# Shaping a minibinder against endoribonuclease YbeY

The binder covers a surface of *Deinococcus geothermalis* endoribonuclease YbeY where helix, strand and loop meet. A leucine and a phenylalanine of the target form a hydrophobic patch, with acidic side chains and arginines around it.

Target sequence: MIDLIARKTPPPGLRPALRAALTSAMRHFGVEDREVTVVLVGDRTIRALKREHWGEDAPTDVLSFPTWEPGDPFMPPHLGDIIISLDTAGRQAAARGHSLTREVALLASHGLTHLVGHDHPHAEGLGFEEGATGPEWQVFHDAWEAARLALPPEA

The 67-residue starting binder: NEESEEEEGEEFELTGEDVEVVREALRDMGYPDRMLYIMLIYGLKTMRSKELRELFEKFKAARKAKQ

Structure prediction before any mutation:
Amino acid sequence: MIDLIARKTPPPGLRPALRAALTSAMRHFGVEDREVTVVLVGDRTIRALKREHWGEDAPTDVLSFPTWEPGDPFMPPHLGDIIISLDTAGRQAAARGHSLTREVALLASHGLTHLVGHDHPHAEGLGFEEGATGPEWQVFHDAWEAARLALPPEA
Amino acid sequence: NEESEEEEGEEFELTGEDVEVVREALRDMGYPDRMLYIMLIYGLKTMRSKELRELFEKFKAARKAKQ
């Protein structure tokens, strides 16, 4: 189940598309029976959260707050929270020549992959365009492929 | 017909001052610093924007009263 909360108003159609894409990514990981919360915010809010958690005051596109550690014997019913800046996502979508809806789905699939216990080396953006490769990145690319296939054609 | 006065999807932006007044309040109550972002996210997930604004204004007022 996906709990979607907007503190910044998304365009029409984004919410159902995001739910479909993220549900597909959750099925890909075998966690469609769990809960995930997505909170859509602006840059001011996500900067404040990033500064408090990571000590950096810089723009970011997505933050993930897991409820569990990958070594725990039991995965909880609620996996955690994914915080996405619509302001940053909008700029990235424009730069990449695709819709805001598609960008938010990409960021959400990336956040979900963190929530299920994966990590990757630091890279600019999400690493897709800068040649980020290897098994630690492939799991993120596979989750996005699952999400992308569930998006409506125009996204 | 007089419908519920609840407003859906009202926007809200967290400020640096909002964060700081909550940090101080949590420290005064003896909570560890990691509780800060947990509480901020909880508020963003569960409270209406009007309620959030009112809450942060109360924290700001309480902060001033201690000075």

In this design, a loop spanning binder E11 to T15 runs along target R7 to T9, R44 and T45. The binder's second helix meets target E52, and its third lies across target L49, F65 and D81.

Every structure and outcome here reflects how a prediction model sees the interface, and none comes from a laboratory measurement. Each mutant is made from, and compared with, the parent sequence, meaning the best design so far. Mutations always refer to the binder.

## 1. S49D

Problem: What happens when S49D puts an acidic side chain in the fourth helix?

Solution: The mutant comes out behind in the prediction and is dropped. Binder S49 hydrogen-bonds to target R7, whereas the aspartate version cannot be placed reliably on the target. An acid might seem a natural partner for arginine, so the contacts do not explain this result.

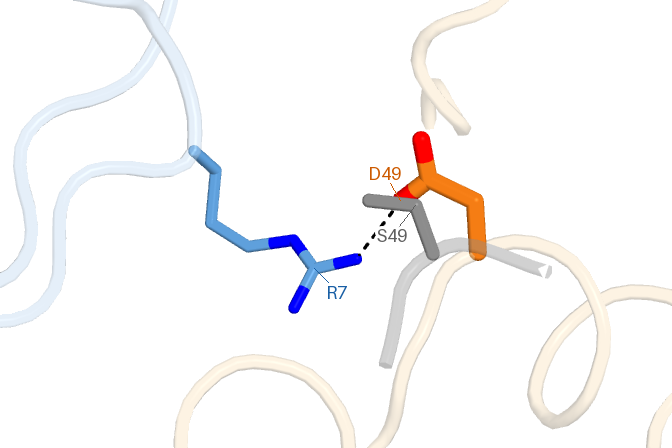
S49D beside target R7, with the old side chain in gray, the new one in orange and the target in blue. Each close-up shows one of several predicted models, with close polar atoms joined by dashes; the description keeps to bonds found in a majority of the models.

## 2. K45N

Problem: How does K45N, a shorter, neutral side chain in the third helix, fare?

Solution: It is expected to reduce affinity, so lysine stays. Binder K45 rests against target I5, T37 and D81 and forms a salt bridge with D81. The mutant has no dependable binding geometry, probably because asparagine lacks both the reach and the positive charge.

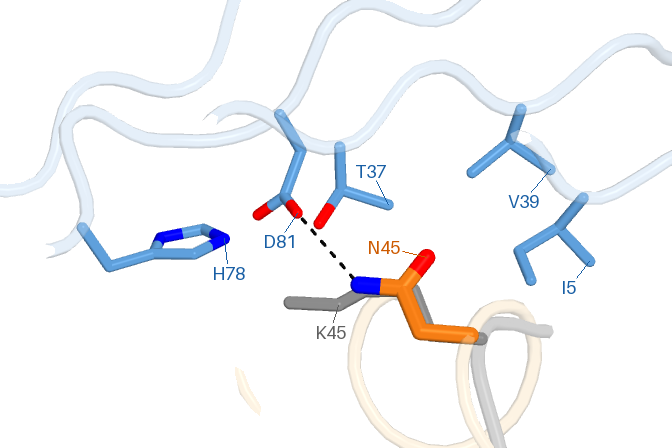
K45N among target I5, T37, V39, H78 and D81.

## 3. E13G, R23H, S49Q and L52D

Problem: What follows from combining E13G in the loop, R23H in the second helix, and S49Q and L52D in the fourth?

Solution: The combination is inferior by the score and is set aside. In the parent sequence, E13 leans on target R44, R23 pairs with target E52, and S49 hydrogen-bonds to target R7, which binder L52 only grazes. The mutant's placement is uncertain, and no single mutation can take the blame.

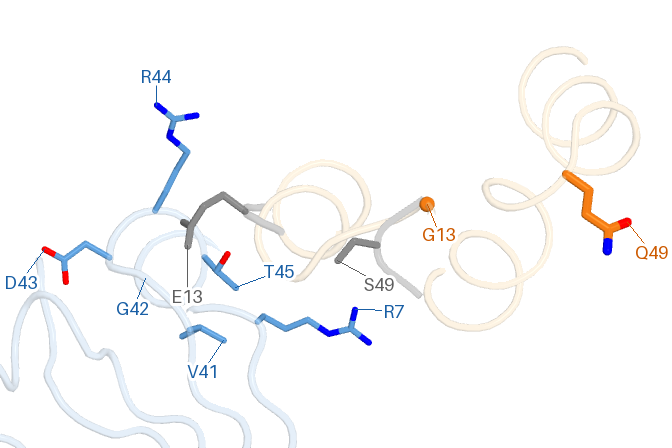
E13G and S49Q, overlaid on the parent sequence's pose, near target R7, R44 and T45.

## 4. L36F and R48E

Problem: Does L36F in the third helix, with R48E in the following loop, help or hurt?

Solution: The pair comes out behind in the prediction, and neither is kept. Binder L36 contacts target E52, and binder R48 brushes target R7. With a bulkier ring and a reversed charge, the model finds no convincing arrangement, though either change could be responsible.

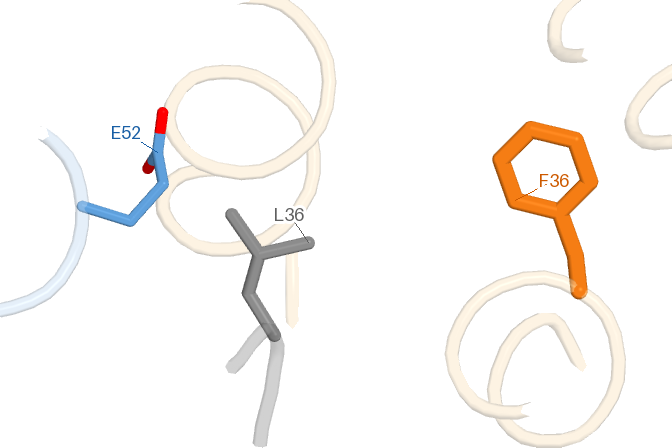
L36F, superimposed on the parent sequence's pose, beside target E52.

## 5. G16D and R23D

Problem: What do G16D and R23D, two aspartates in the second helix, do?

Solution: They are expected to reduce affinity, and the parent sequence stands. Binder G16 scarcely reaches target R51, but binder R23 forms a salt bridge with target E52. The mutant has no reliable fit. Turning that attraction into repulsion is a plausible cause, although G16D may contribute.

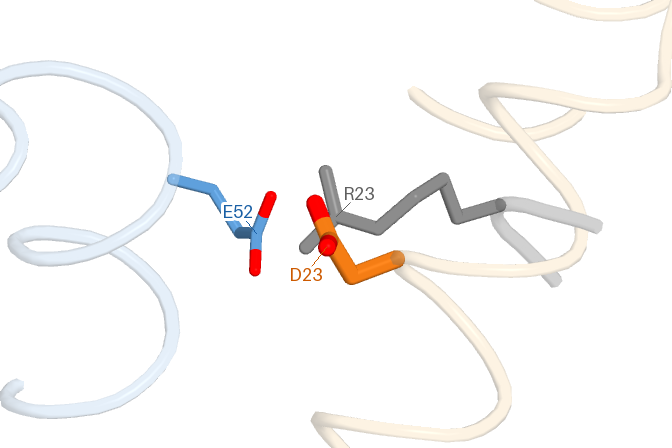
R23D, overlaid on the parent sequence's pose, with target E52.

## 6. L14I and Y37I

Problem: How does the design respond to L14I in the loop and Y37I in the third helix?

Solution: It comes out ahead in the prediction and becomes the parent sequence. Binder Y37 contacts target H53 and F65 and hydrogen-bonds to H53. Isoleucine gives up that bond but keeps both contacts and adds target L49 and E52. Binder I14 retains the backbone hydrogen bond and packing with target T45 while losing target L49.

Elsewhere, binder L44 gains target T45, binder V19 leaves target E52, and binder E13 approaches the like-charged target D87. The broader packing at position 37 may outweigh the losses, but the mutations are not tested separately.

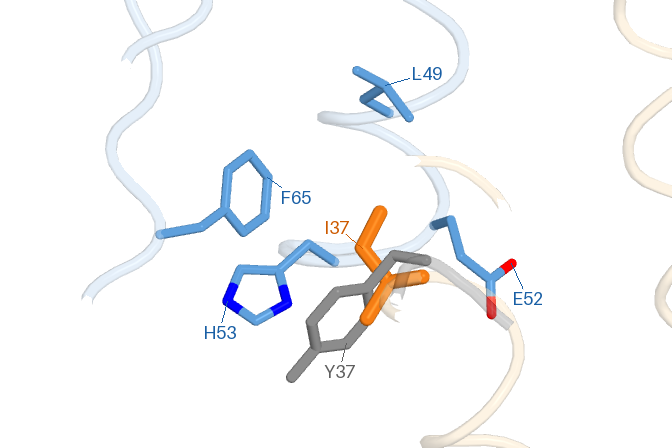
Y37I against target L49, E52, H53 and F65.

## 7. E11H and K45H

Problem: What is the effect of histidines in the loop and third helix, E11H and K45H?

Solution: This mutant is far inferior by the score and is discarded. Binder E11 normally lies against target K8 and hydrogen-bonds to target T9, while binder K45 pairs with target D81. With both polar anchors replaced, the model cannot settle on a complex.

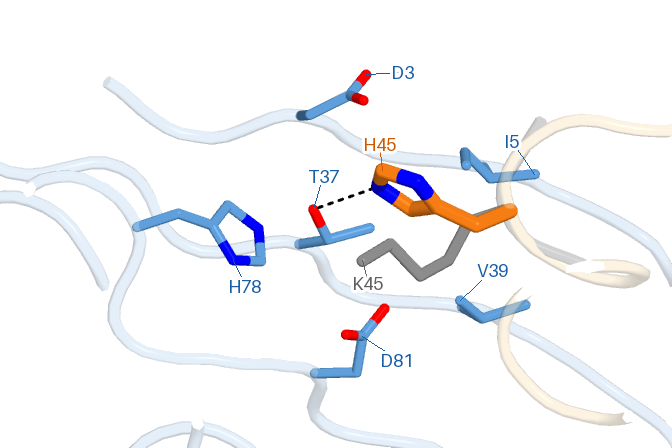
K45H with target D3, I5, T37, V39, H78 and D81.

## 8. K45H

Problem: What does K45H do on its own?

Solution: It comes out far behind in the prediction, so K45 remains. Even with binder E11 intact, no trustworthy placement emerges. Histidine is shorter than lysine and mostly neutral, so it probably cannot lie along target I5 and T37 while offering a charge to target D81.

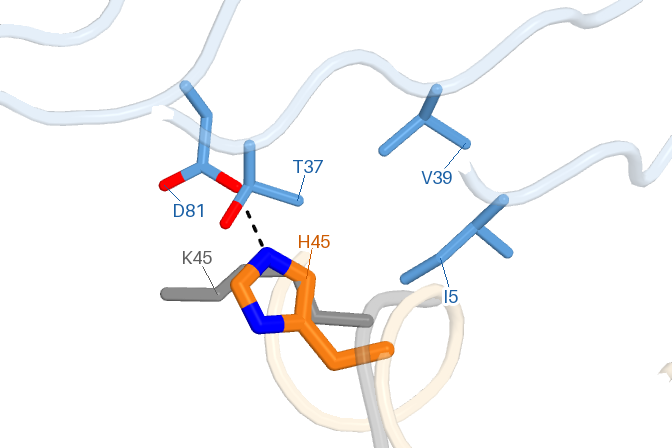
K45H near target I5, T37, V39 and D81.

## 9. L36T

Problem: Where does L36T, a smaller, polar residue in the third helix, rank?

Solution: It is superior by the score and is carried forward. Threonine contacts target E52 just as leucine does. Binder V19 regains its contact with that glutamate, while binder L44 loses target T45. A small polar group may suit this charged edge better, though the contacts alone do not settle why.

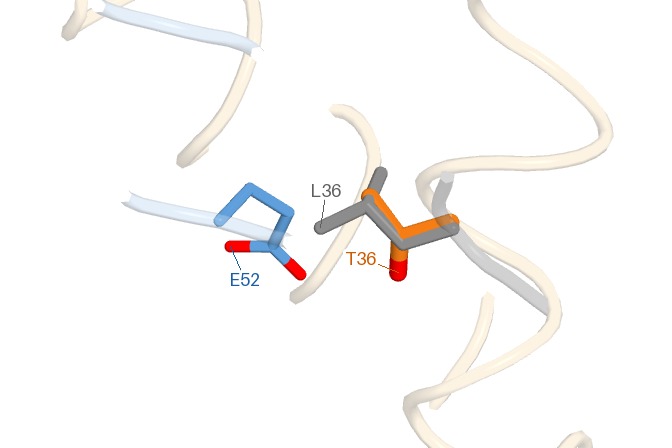
L36T next to target E52.

## 10. T36L and G43E

Problem: What if T36L restores the leucine while G43E adds an acid farther along the same helix?

Solution: The pair is expected to reduce affinity greatly and is not adopted. Binder L36 still meets target E52. Binder G43 skims target R7, but E43 finds no lasting partner, and binder E13 loses its contact with target G42 and its hydrogen bonds to target T45. Undoing the previous gain probably explains part of the drop, and the glutamate may add to it by disturbing the loop.

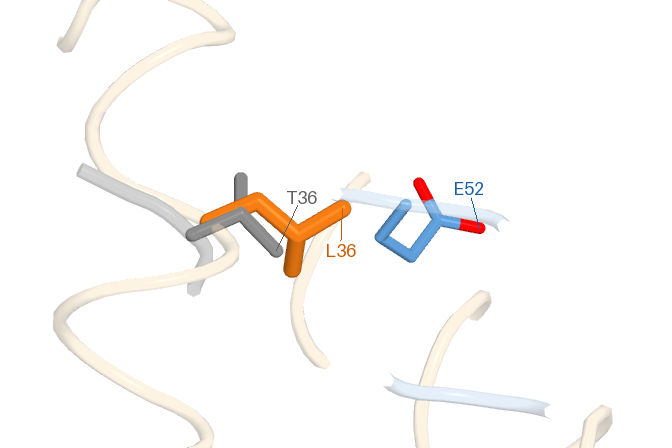
T36L alongside target E52.

## 11. L40F

Problem: How does the larger hydrophobe of L40F do in the third helix?

Solution: The mutant comes out far behind in the prediction, and leucine is retained. Binder L40 sits against target L49, whereas phenylalanine hardly reaches it. A new backbone hydrogen bond from binder E10 to target R7 does not compensate. The rigid ring seems to be a poor shape for this spot, a reminder that more bulk need not mean more packing.

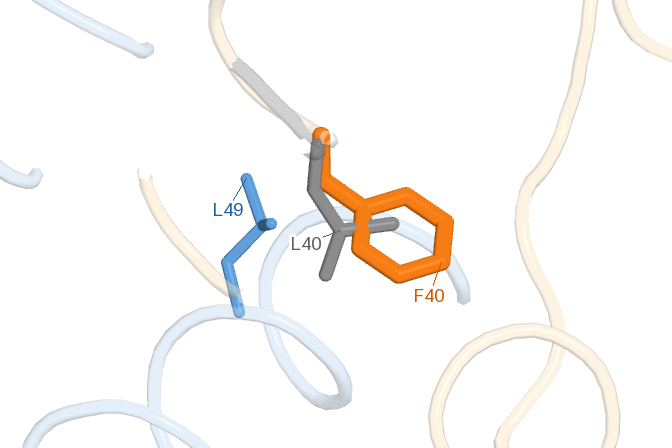
L40F by target L49.

## 12. I41H and L44H

Problem: What comes of I41H and L44H, about a turn apart on the third helix?

Solution: By the score the mutant is far inferior, leaving the parent sequence unchanged. Binder I41 contacts target F65 and D81, and binder L44 both touches target R7 and hydrogen-bonds to it through the backbone. The mutant cannot be positioned with confidence. Polar rings likely suit this largely hydrophobic face poorly, though their separate effects are unknown.

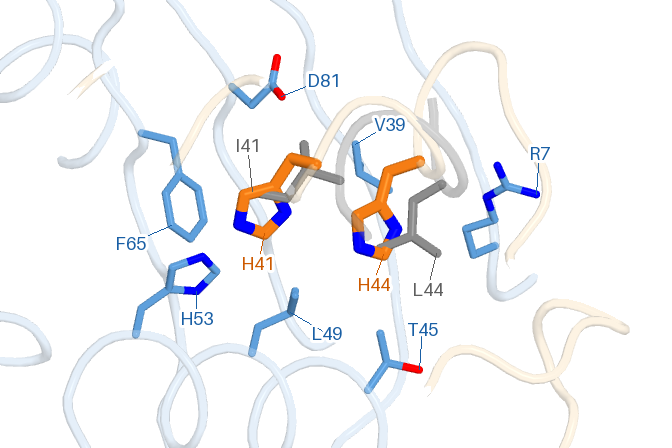
I41H and L44H amid target R7, T45, L49, F65 and D81.

## 13. E10W and S49A

Problem: How do E10W in the first helix and S49A in the fourth perform together?

Solution: They are expected to enhance affinity, and both enter the parent sequence. Where binder E10 only grazes target R7, W10 lies against it and makes a backbone hydrogen bond. Alanine gives up the serine's hydrogen bond to the same arginine, and binder E11 loses its packing against target T9. The serine's bond is therefore dispensable here, but either mutation could supply the gain.

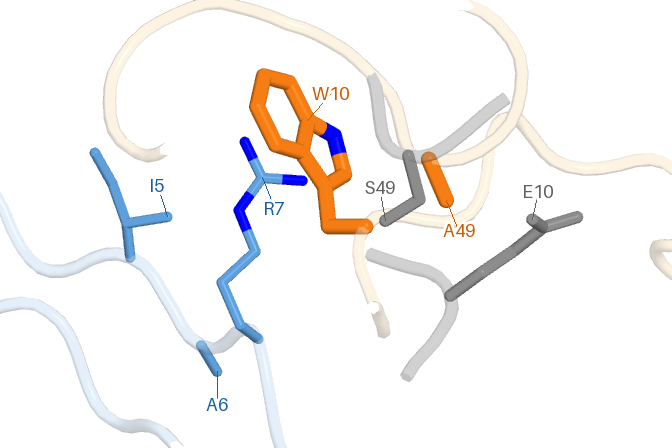
E10W and S49A around target I5, A6 and R7.

## 14. K45N and M47L

Problem: In this new background, what results from K45N plus M47L in the loop after the third helix?

Solution: The mutant comes out far behind in the prediction and is dropped. Binder N45 hydrogen-bonds to target D81 but loses the salt bridge and the packing against target I5, T37 and D81. Binder L47 preserves methionine's backbone bond to target R7. That points to position 45, where a neutral hydrogen bond appears to be a poor substitute for lysine's interactions.

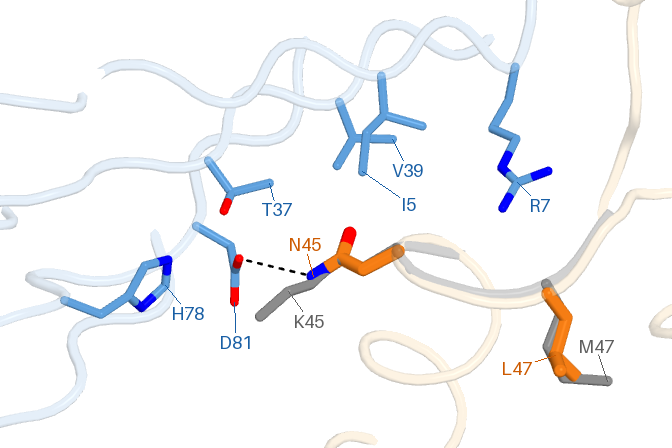
K45N and M47L with target I5, R7, T37 and D81.

## 15. I14K and M47L

Problem: What about two loop mutations, I14K and M47L?

Solution: Together they are expected to reduce affinity sharply, so neither is kept. Binder I14 nestles against target T45 and bonds to it through the backbone, while the backbone of binder M47 bonds to target R7. The mutant yields no credible complex. A charge near the hydrophobic patch is a likely cause, but M47L is not cleared.

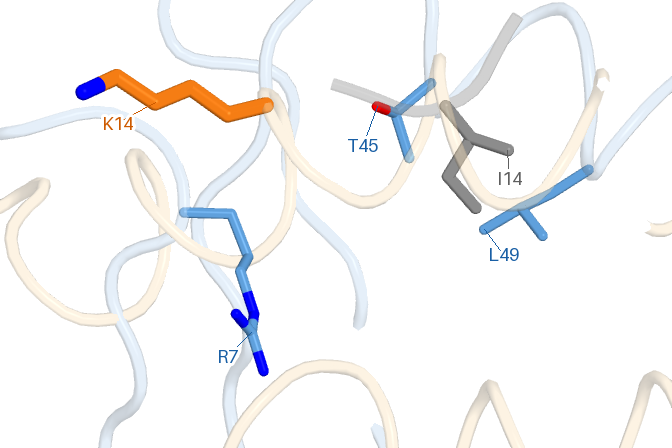
I14K, laid over the parent sequence's pose, near target R7, T45 and L49.

## 16. W10E, I14L, G43L and F59L

Problem: What happens when the reversions W10E and I14L join G43L in the third helix and F59L in the fourth?

Solution: This mutant is superior by the score and becomes the parent sequence. Binder E10 loses tryptophan's packing against target R7 but keeps the backbone bond. It also touches target A6, hydrogen-bonds to that residue's backbone and forms a salt bridge with target R15. Binder L14 holds target T45 and regains target L49, and binder L44 shifts its packing from target R7 to L49.

Binder L43 loses the backbone bond that glycine makes to target R7 in the preceding design, and position 59 has no persistent contact either way. Credit cannot be divided, but the glutamate at position 10 does much more than it did earlier, so its context evidently matters.

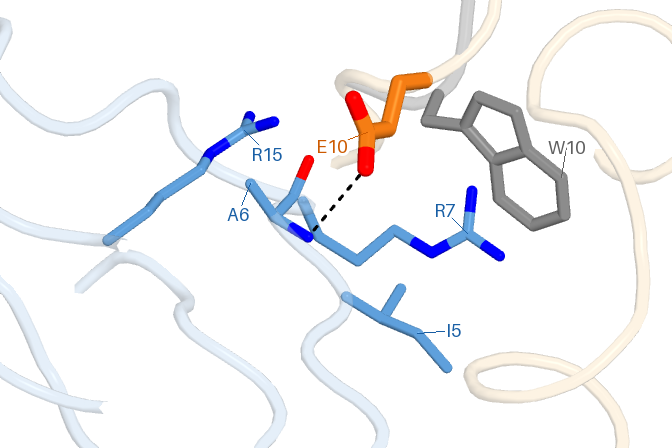
W10E among target I5, A6, R7 and R15.

## 17. L44T and M47Q

Problem: How do the polar replacements L44T and M47Q fare around the end of the third helix?

Solution: They come out far behind in the prediction and are rejected. Both positions keep their backbone hydrogen bonds to target R7, but binder T44 lacks leucine's contact with target L49. Lost hydrophobic packing is a reasonable explanation, with a possible contribution from M47Q.

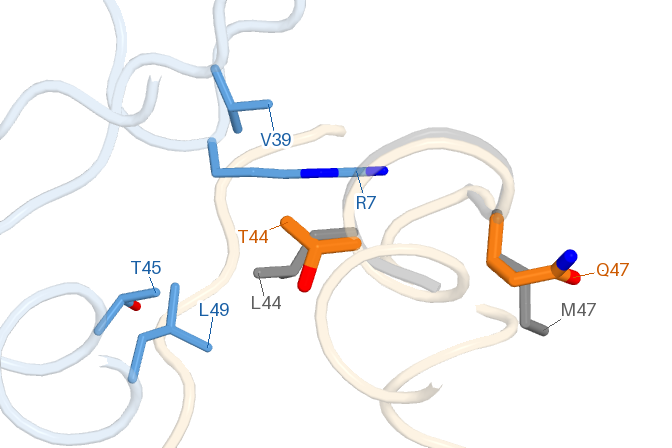
L44T and M47Q near target R7, V39, T45 and L49.

## 18. I38K and K58A

Problem: What do I38K in the third helix and K58A in the fourth do?

Solution: The mutant comes out about level in the prediction, and the parent sequence is retained. Neither position contacts the target consistently before or after, which probably explains why such different chemistry is tolerated.

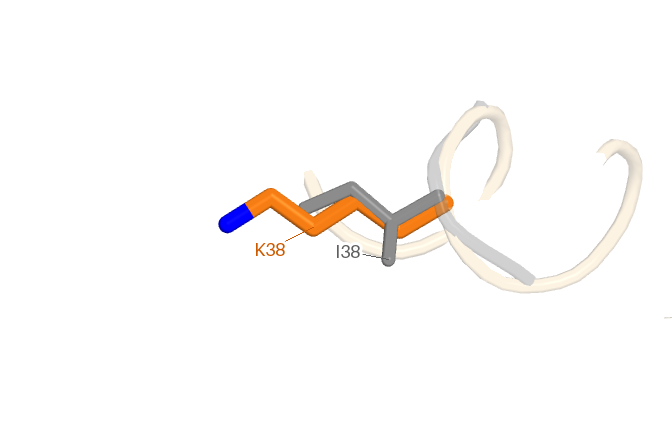
I38K, with no target residue close enough to be drawn.

## 19. E10R, E13D, L14T and L52D

Problem: What is the outcome of E10R in the first helix, E13D and L14T in the loop, and L52D in the fourth helix?

Solution: The set is far inferior by the score and is not kept. In the parent sequence, E10 and E13 form salt bridges with target R15 and R44 respectively, L14 covers target T45 and L49, and L52 just brushes target R7. The mutant has no well-defined placement. Charge reversal, a shorter acid and a smaller, more polar side chain could all contribute.

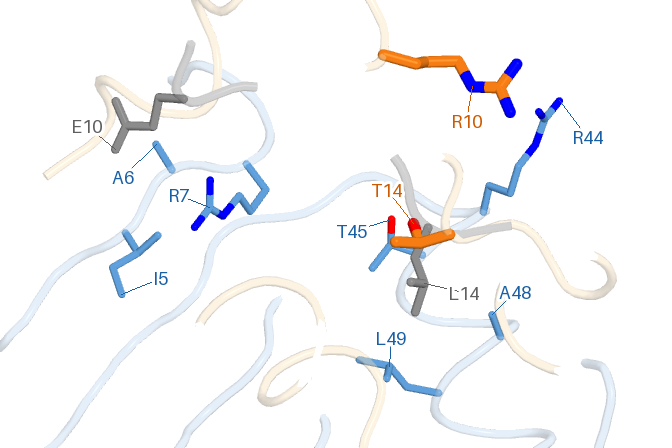
E10R and L14T, overlaid on the parent sequence's pose, with target A6, R7, R44, T45 and L49.

## What this target wants from a binder

The best design overall is mutant 16, which comes out far ahead of the start in the prediction and has a confidently modelled interface. It carries L36T, Y37I, G43L, S49A and F59L.

Final sequence: NEESEEEEGEEFELTGEDVEVVREALRDMGYPDRMTIIMLIYLLKTMRAKELRELFEKLKAARKAKQ

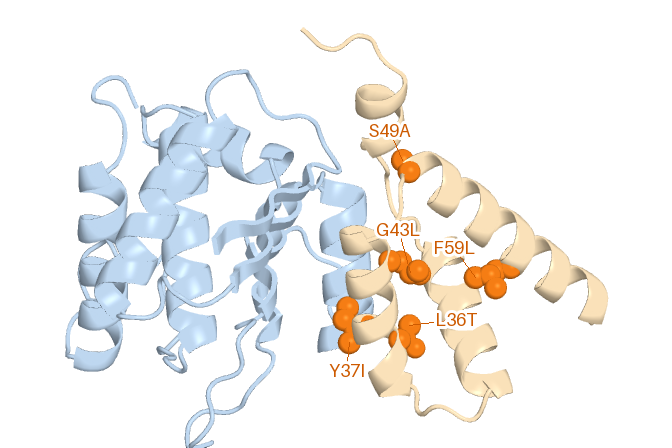
The whole final complex, with the target pale blue, the binder pale orange and side chains that differ from the start as orange spheres.

The predictions favor aliphatic side chains over target L49 and F65, supplied by binder L14, I37, L40, I41 and L44. Phenylalanine at position 40 does poorly, as do mutants that include polar or charged residues at 14, 41 or 44.

Around that patch they favor complementary charges. The clearest case is binder K45 against target D81, where both asparagine and histidine fall short. Binder E10, E13 and R23 pair with target R15, R44 and E52 respectively, though the evidence for them comes from combined mutations. Beside target E52, threonine is preferred to leucine at binder position 36.

The favored design also holds target R7 through the backbone of binder residues 10, 12, 44 and 47, and target T9 through binder E11. Binder positions 38 and 58 appear tolerant of change. The predictions argue against aspartate at binder position 49, against reversing the paired charges, and against giving up side-chain packing even when the backbone bonds survive.